# Side-chain replacements in a minibinder against a Dermabacteraceae acyltransferase

The target is an acyltransferase from Dermabacteraceae.

Target sequence: MPDALPDTAADDPIVDGLPVIDLPGGATIHRAHLSEIDPVTVYLLAKLRQDVFTLEQHATDADLDGRELEPGTTILWVRTADGEPAAHIRVLTQPDGTLRIGRLAVRKQNRRDGFGGRIMRAALDLTHRIDPEAEVHIDAQAYLEKWYLGMGYETTGPVFMEAGIEHVPMVYRHPR

Starting binder sequence: GLHFNWELDDDAGGDDEEARRRRAHAQIFKAILAEQAVRKYASFSDDSDEEERRELREYVEEQLALLRAYAARPSQ

In silico complex, binder last:
């Protein structure tokens, strides 16, 4: 049975051992498994995703898919001084040994603060820590393809519809 | 209508903090799931959306089953 989580013995992250990352302006990035997060923060993260994907973007599929319950899933979020999450992303482990990033959401009032790029970089750094040899896959909203290409992702297939929104499949491979 | 068994078993794991945290997470996630389901159901316009209603019911039932299993996990 292939493991869902990479076994990187010396580098295998224990969720409660992941330090907070300081950002310019006093914001911070936090990283944890769902079981390590206080219930109010869990609620606010789900609310952020509902506000962005369901209410603003009118995604036709329900946002919750159960993947946060898997032991191999790490949630990353930006906390600002007001205590509410300003950005969210998740890193999934796949049965085939690849990693997947998704659910990138930035609170509307923070979209000029650079948090999307910061949290994507933090997610990519985490994937390197998990398995520097693993491919990291995303299904990017198509209007963001150029932005992801600039970060080092490569497009791997044609545009497709998911939840009523155009996406492109892309991959990131860590430099050697 | 929109009728699901929203009950979760919250007696799993006794008094330890991890079990209490999982039950609290499951209750919060259940409330969010209910709100999302209500909003999505309201977006269906007429009887021609029968497949979408069935898909939503199946999705919500799957999520509730996952939340029950999560809440029932033994403590580490």
């Amino acid at each position: 049975m292939p493991d869902a989580l990479p076994d990187t013995a010396a580098d295998d992250p224990i969720v409660d051992g992941l330090p907070v990352i300081d950002l310019p302006g006093g914001a911070t990035i936090h990283r944890a498994h769902l079981s390590e997060i206080d219930p109010v923060t869990v609620y606010l993260l789900a609310k952020l995703r509902q506000d962005v994907f369901t209410l603003e973007q009118h995604a036709t599929d329900a946002d919750l898919d159960g993947r946060e319950l898997e032991p191999g899933t790490t949630i990353l979020w930006v906390r600002t001084a007001d205590g509410e999450p300003a950005a969210h992303i998740r890193v999934l482990t796949q049965p085939d040994g690849t990693l997947r990033i998704g659910r990138l959401a930035v609170r509307k009032q923070n979209r000029r603060d650079g948090f999307g790029g910061r949290i994507m970089r933090a997610a990519l750094d985490l994937t390197h820590r998990i398995d520097p040899e693993a491919e990291v896959h995303i299904d990017a909203q198509a209007y963001l393809e150029k932005w992801y290409l600039g970060m080092g992702y490569e497009t791997t297939g044609p545009v497709f519809m998911e939840a009523g929104i155009e996406h492109v499949p892309m991959v990131y491979r860590h430099p050697r | 209508g929109l009728h699901f068994n929203w009950e979760l078993d919250d007696d799993a794991g006794g008094d330890d903090e991890e079990a209490r945290r999982r039950r609290a997470h499951a209750q919060i996630f259940k409330a969010i799931l209910a709100e999302q389901a209500v909003r999505k159901y309201a977006s269906f316009s007429d009887d021609s959306d029968e497949e979408e209603r069935r898909e939503l019911r199946e999705y919500v039932e799957e999520q509730l089953a996952l939340l029950r299993a999560y809440a029932a996990r033994p403590s580490q």

All structures and outcomes described here are computed predictions, not measurements.

## Trial 1

Gln36Ile/Lys40Thr lowers predicted affinity relative to the starting design. In the binder's first helix, Gln36 rests against target Leu64, and Lys40 hydrogen-bonds to the backbone of target Thr60. Threonine may be too short to make that bond.

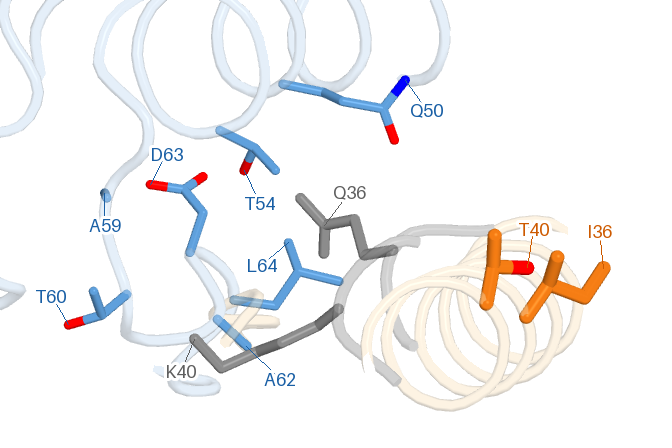
Gln36Ile/Lys40Thr on the earlier pose, with old side chains gray, new ones orange and target residues, including Thr60 and Leu64, blue. Dashes in these pictures mark polar contacts in a single prediction; the discussion ignores those that don't recur across predictions.

## Trial 2

Predicted binding under Arg21Trp/Tyr59Met is impaired. Binder Arg21 and Tyr59 originally hydrogen-bond to the target backbone at Ser35 and Leu64, respectively. Tryptophan lacks arginine's flexible reach and methionine has no hydroxyl, so both bonds may be lost.

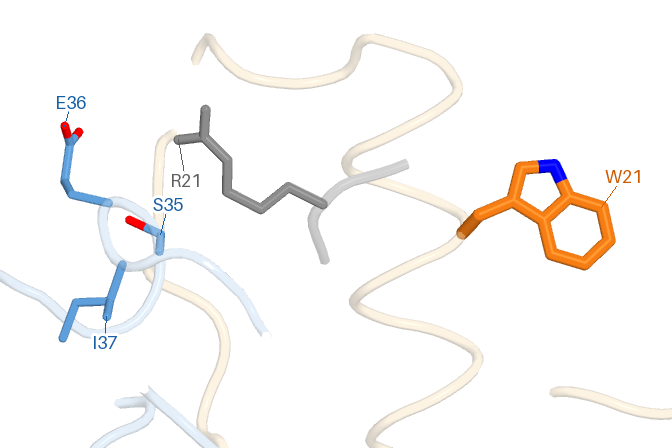
Arg21Trp on the earlier pose, with target Ser35, Glu36 and Ile37.

## Trial 3

Given Tyr70Thr/Arg73Glu, modelled binding drops. Tyr70, in the binder's second helix, lies against target Leu69, which binder Arg73 only grazes. Threonine probably covers less of this hydrophobic surface, and glutamate may suit the acidic surroundings poorly.

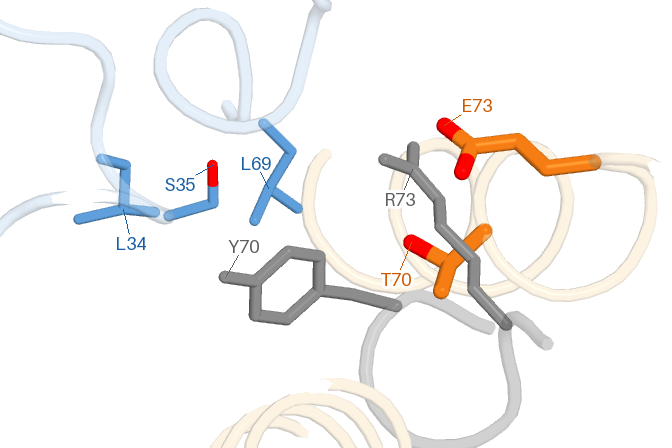
Tyr70Thr/Arg73Glu on the earlier pose, with target Leu34, Ser35 and Leu69.

## Trial 4

The Lys40Arg/Leu66Arg variant is predicted to bind far more strongly than the starting design and is carried forward. Binder position 40 loses its hydrogen bond to target Thr60, while position 66, previously in marginal contact, gains one to the backbone of target Asp65.

Elsewhere, binder Arg21, His25 and Gln36 gain contacts with target Pro39, Leu34 and Ala62, respectively, and binder Arg39 loosens from target Leu55. Added positive charge may complement the acidic target loop, but neither replacement is tested alone.

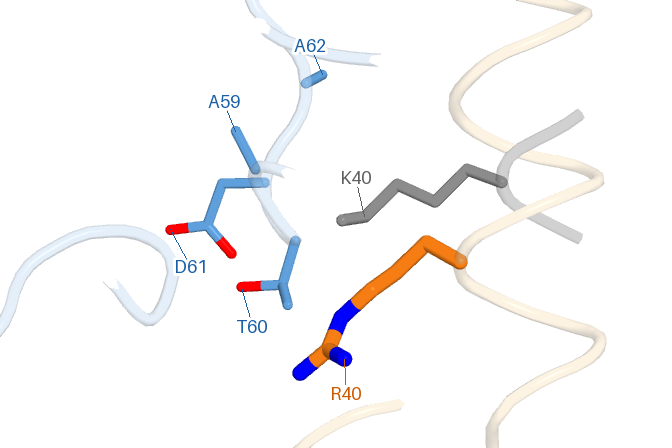
Lys40Arg with target Ala59, Thr60, Asp61 and Ala62.

## Trial 5

Glu35Arg/Leu67Val greatly decreases predicted affinity relative to the best design so far. Binder Glu35 only brushes target Gln50, whereas binder Leu67 sits against target Leu69. Valine is shorter and less suited to helices, which may weaken that packing, although the charge reversal could also contribute.

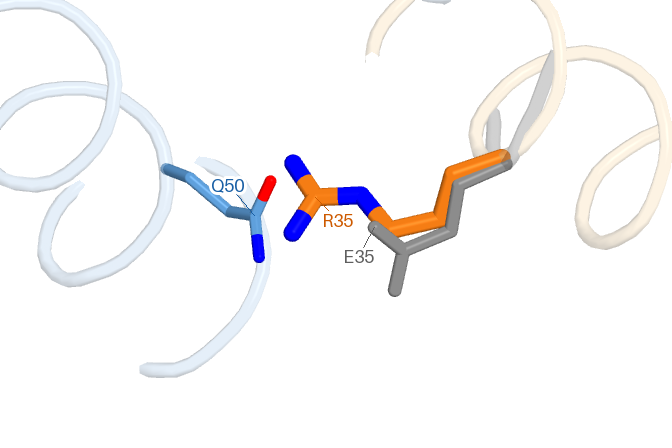
Glu35Arg on the earlier pose, with target Gln50.

## Trial 6

Computed binding under Gln36Tyr/Arg39Ser is improved, and both replacements are kept. Binder Tyr36 meets target Ala62 as glutamine does, perhaps offering a broader, more rigid surface. At binder position 39, serine gives up only faint contacts with target Thr54 and Leu55.

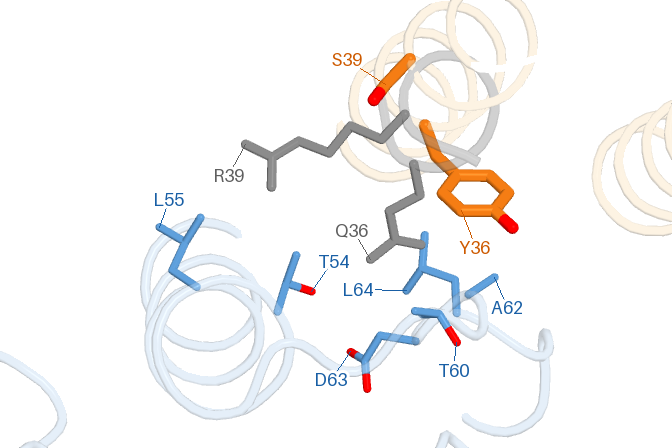
Gln36Tyr/Arg39Ser with target residues including Thr54, Leu55 and Ala62.

## Trial 7

With Arg66Tyr/Arg73Lys, predicted binding drops sharply. Binder Arg66 bonds to the backbone of target Asp65, while binder Arg73 skims target Asp11 and Pro71. Lysine conserves the charge, and a rigid ring may fit poorly beside the target loop, but the effects are not separated.

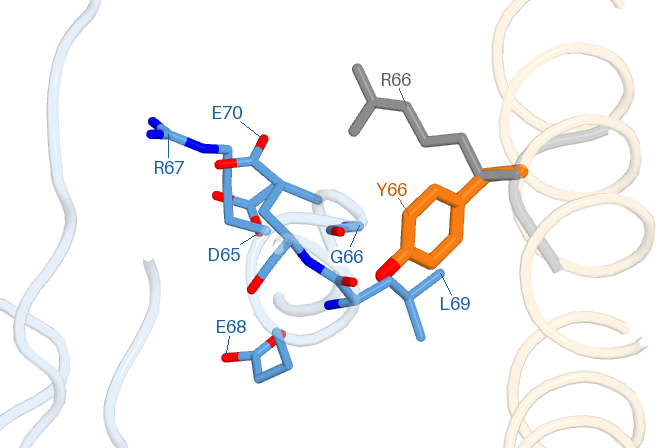
Arg66Tyr on the earlier pose, with target Asp65 through Glu70.

## Trial 8

The Leu67Gln/Arg73Lys variant is expected to bind far less strongly than the best design so far. Glutamine puts a polar amide where binder Leu67 meets target Leu69, plausibly spoiling a hydrophobic contact. Arg73Lys is shared with trial 7, however, and may carry its own cost.

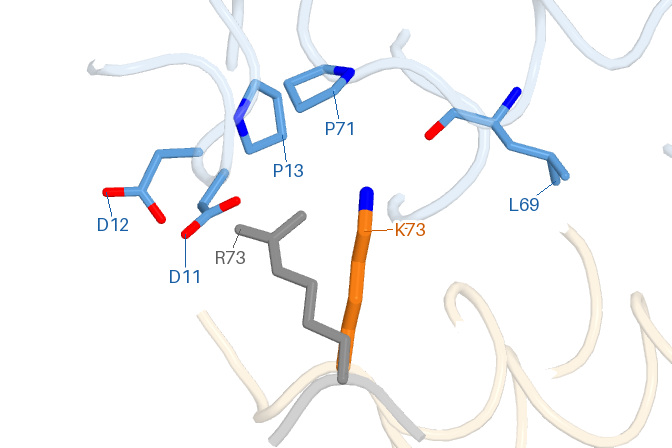
Arg73Lys on the earlier pose, with target residues including Asp11, Leu69 and Pro71.

## Trial 9

Tyr36Ala/Arg66Glu greatly reduces computed affinity. Alanine removes the binder ring that lies against target Ala62. Glutamate cannot donate arginine's hydrogen bond to the backbone of target Asp65 and may be repelled by its carboxylate.

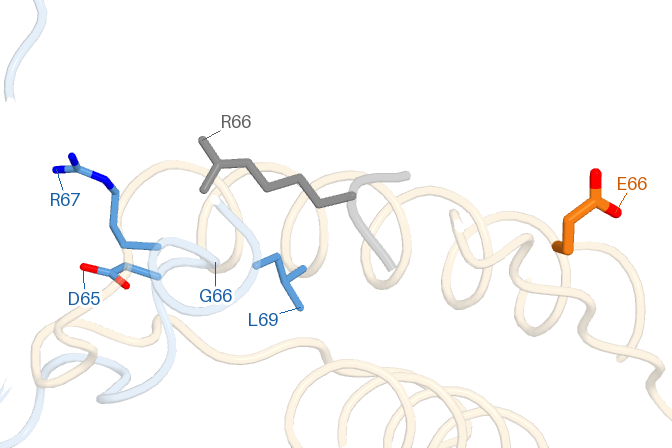
Arg66Glu on the earlier pose, with target Asp65, Gly66, Arg67 and Leu69.

## Trial 10

Predicted binding under His25Arg/Tyr59Phe is severely impaired. Binder His25 nestles among target Leu34, Ser35, Pro39 and Val42 and hydrogen-bonds to the backbone of target Ile37. Arginine may be too long for this niche, while phenylalanine lacks the hydroxyl linking binder Tyr59 to the backbone of target Leu64.

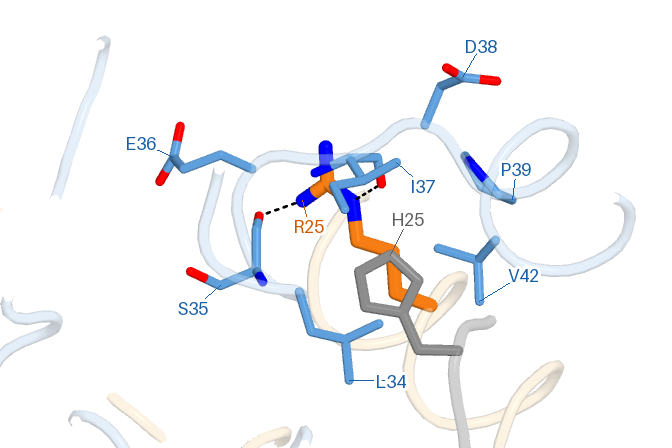
His25Arg with target Leu34 through Pro39, and Val42.

## Trial 11

Given His25Phe/Ile28Met, modelled binding falls steeply. Phenylalanine keeps a ring at binder position 25 but cannot hydrogen-bond to target Ile37. Binder Ile28 rests on target Pro39 and Tyr43, where flexible methionine may fit less snugly.

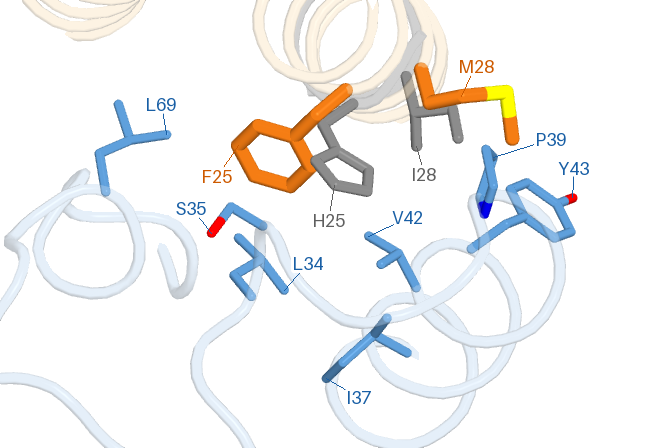
His25Phe/Ile28Met with target residues including Ile37, Pro39 and Tyr43.

## Trial 12

The Arg21Pro/Leu33Tyr variant is predicted to bind far more weakly than the best design so far. Binder Arg21 bonds to the backbone of target Ser35 and lies along target Pro39. Proline cannot supply that bond and may distort the helix. Binder Leu33 hardly reaches target Leu64, though a larger tyrosine could crowd its neighbours.

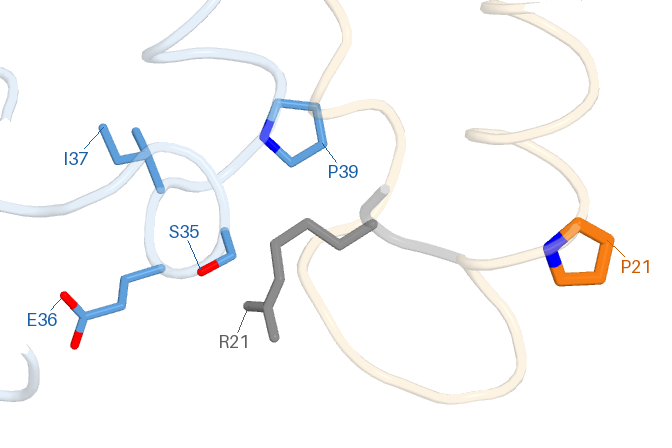
Arg21Pro on the earlier pose, with target Ser35, Glu36, Ile37 and Pro39.

## Trial 13

Phe29Ser/Leu67Phe sharply decreases predicted affinity. Binder Phe29 spans target Leu34, Val42, Leu64 and Leu69, a hydrophobic patch that small, polar serine probably leaves uncovered. A ring replacing binder Leu67, beside target Leu69, does not compensate and may itself fit poorly.

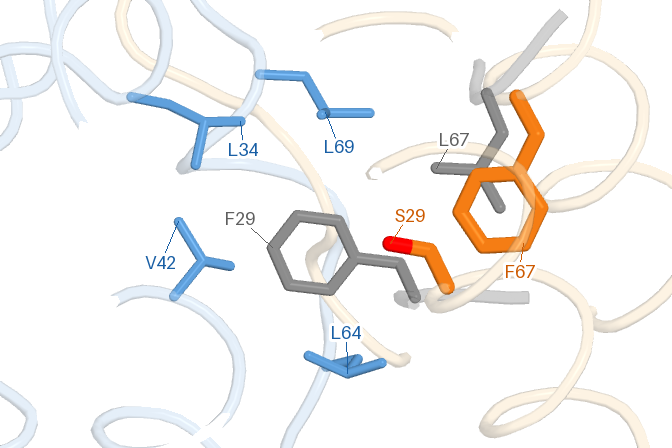
Phe29Ser/Leu67Phe on the earlier pose, with target Leu34, Val42, Leu64 and Leu69.

## Trial 14

Modelled binding under Leu33Ile/Arg66Leu is improved, making this the best design so far. Binder Ile33, like leucine before it, only grazes target Leu64. The restored binder Leu66 trades the bond to target Asp65 for light contact with target Gly66 and Leu69, so that bond appears dispensable. Binder Tyr36 gains contact with target Asp61, but the contacts do not clearly explain the improvement.

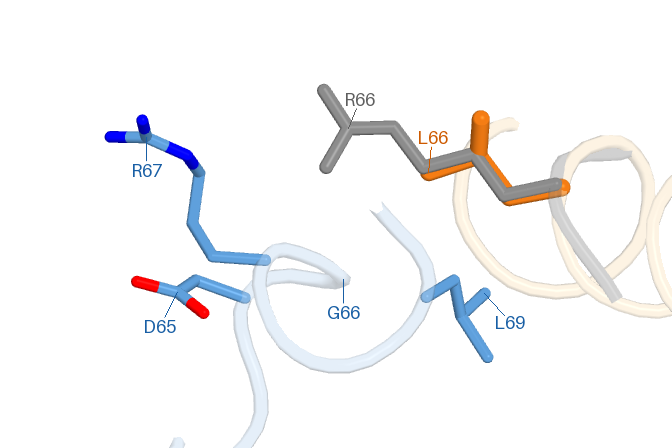
Arg66Leu with target Asp65, Gly66, Arg67 and Leu69.

## Trial 15

With Tyr59Phe/Tyr70Ile, computed binding drops steeply. As in trial 10, binder position 59 loses the hydroxyl that bonds to target Leu64. Binder Tyr70 bridges target Leu34 and Leu69, a span that isoleucine may not cover despite being hydrophobic.

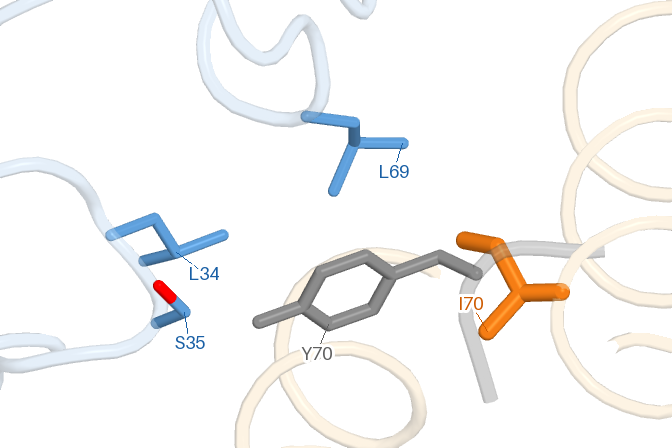
Tyr70Ile on the earlier pose, with target Leu34, Ser35 and Leu69.

## Trial 16

The Phe29Leu/Leu67His variant is expected to bind much less strongly than the best design so far. Leucine may underfill the space binder Phe29 occupies among target Leu34, Val42, Leu64 and Leu69. Histidine also brings polarity to the contact between binder position 67 and target Leu69.

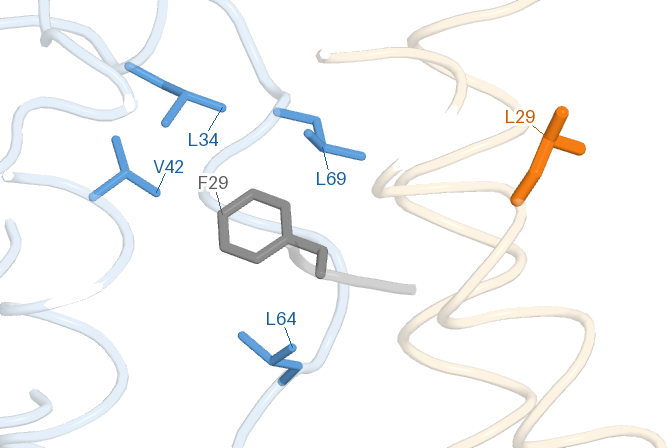
Phe29Leu on the earlier pose, with target Leu34, Val42, Leu64 and Leu69.

## Trial 17

Ser48Ala/Ser75Ala roughly matches the best design so far in predicted affinity and is not carried forward. Both positions lie in binder loops and make no lasting target contact before or after, which probably explains the tolerance.

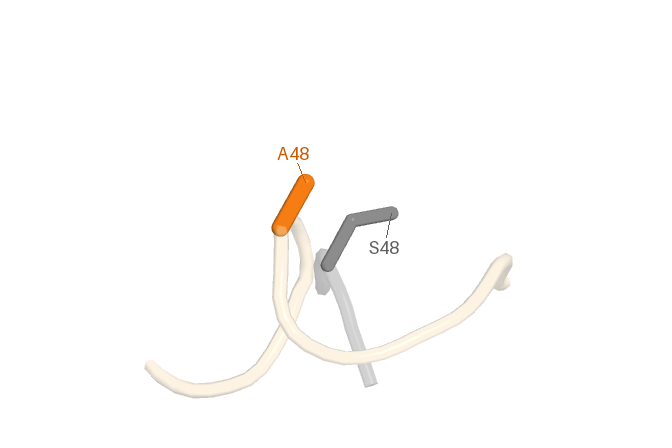
Ser48Ala, with no target residue near enough to draw.

## Trial 18

Predicted binding under Ile28Met/Tyr59Arg is greatly impaired. Methionine may again disturb the fit of binder position 28 against target Pro39 and Tyr43. Arginine can donate hydrogen bonds, but probably cannot mimic how binder Tyr59 both rests on target Ala62 and bonds to the backbone of target Leu64.

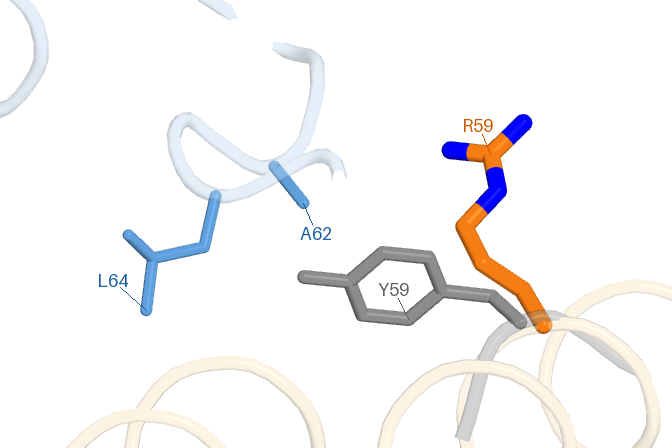
Tyr59Arg on the earlier pose, with target Ala62 and Leu64.

## Final design

The best design overall comes from trial 14 and is predicted to bind far more strongly than the starting design, with a confidently modelled interface. Its net replacements are Leu33Ile/Gln36Tyr/Arg39Ser/Lys40Arg.

Final binder sequence: GLHFNWELDDDAGGDDEEARRRRAHAQIFKAIIAEYAVSRYASFSDDSDEEERRELREYVEEQLALLRAYAARPSQ

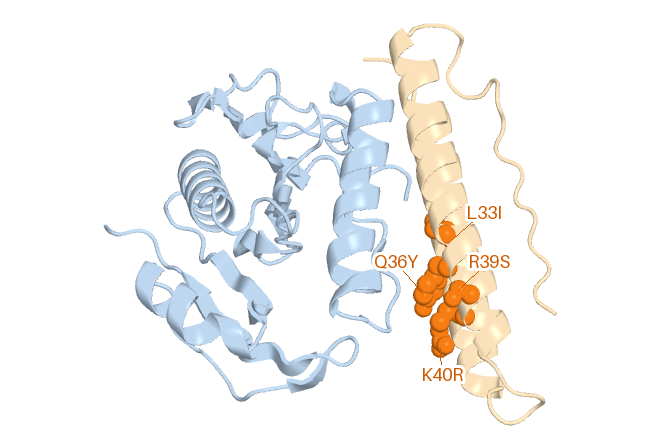
The final complex, with the target pale blue, the binder pale orange and side chains that differ from the start as orange spheres.

## What the predictions favor

These preferences are inferences, because all replacements come in pairs and none of the weakened variants can be placed reliably on the target.

The predictions favor close hydrophobic cover: the binder's aromatic Phe29 over target Leu34, Val42, Leu64 and Leu69, its Leu67 and Tyr70 around target Leu69, and its branched Ile28 on target Pro39 and Tyr43. Binder Tyr36 extends this surface to target Asp61 and Ala62. Binder Ala24 and Ile32 add packing but are untested.

Around this core, they favor side chains that hydrogen-bond to the target backbone. Binder Arg21, His25, Tyr59, Gln63 (untested) and Arg73 pair with target Ser35, Ile37, Leu64, Gly66 and Leu69, respectively.

Binder position 66 accepts leucine or arginine, whereas variants with tyrosine or glutamate there fare poorly. The predictions disfavor smaller or more polar core side chains, loss of the backbone-bonding groups, proline in the first helix and added negative charge beside the target's acidic loop.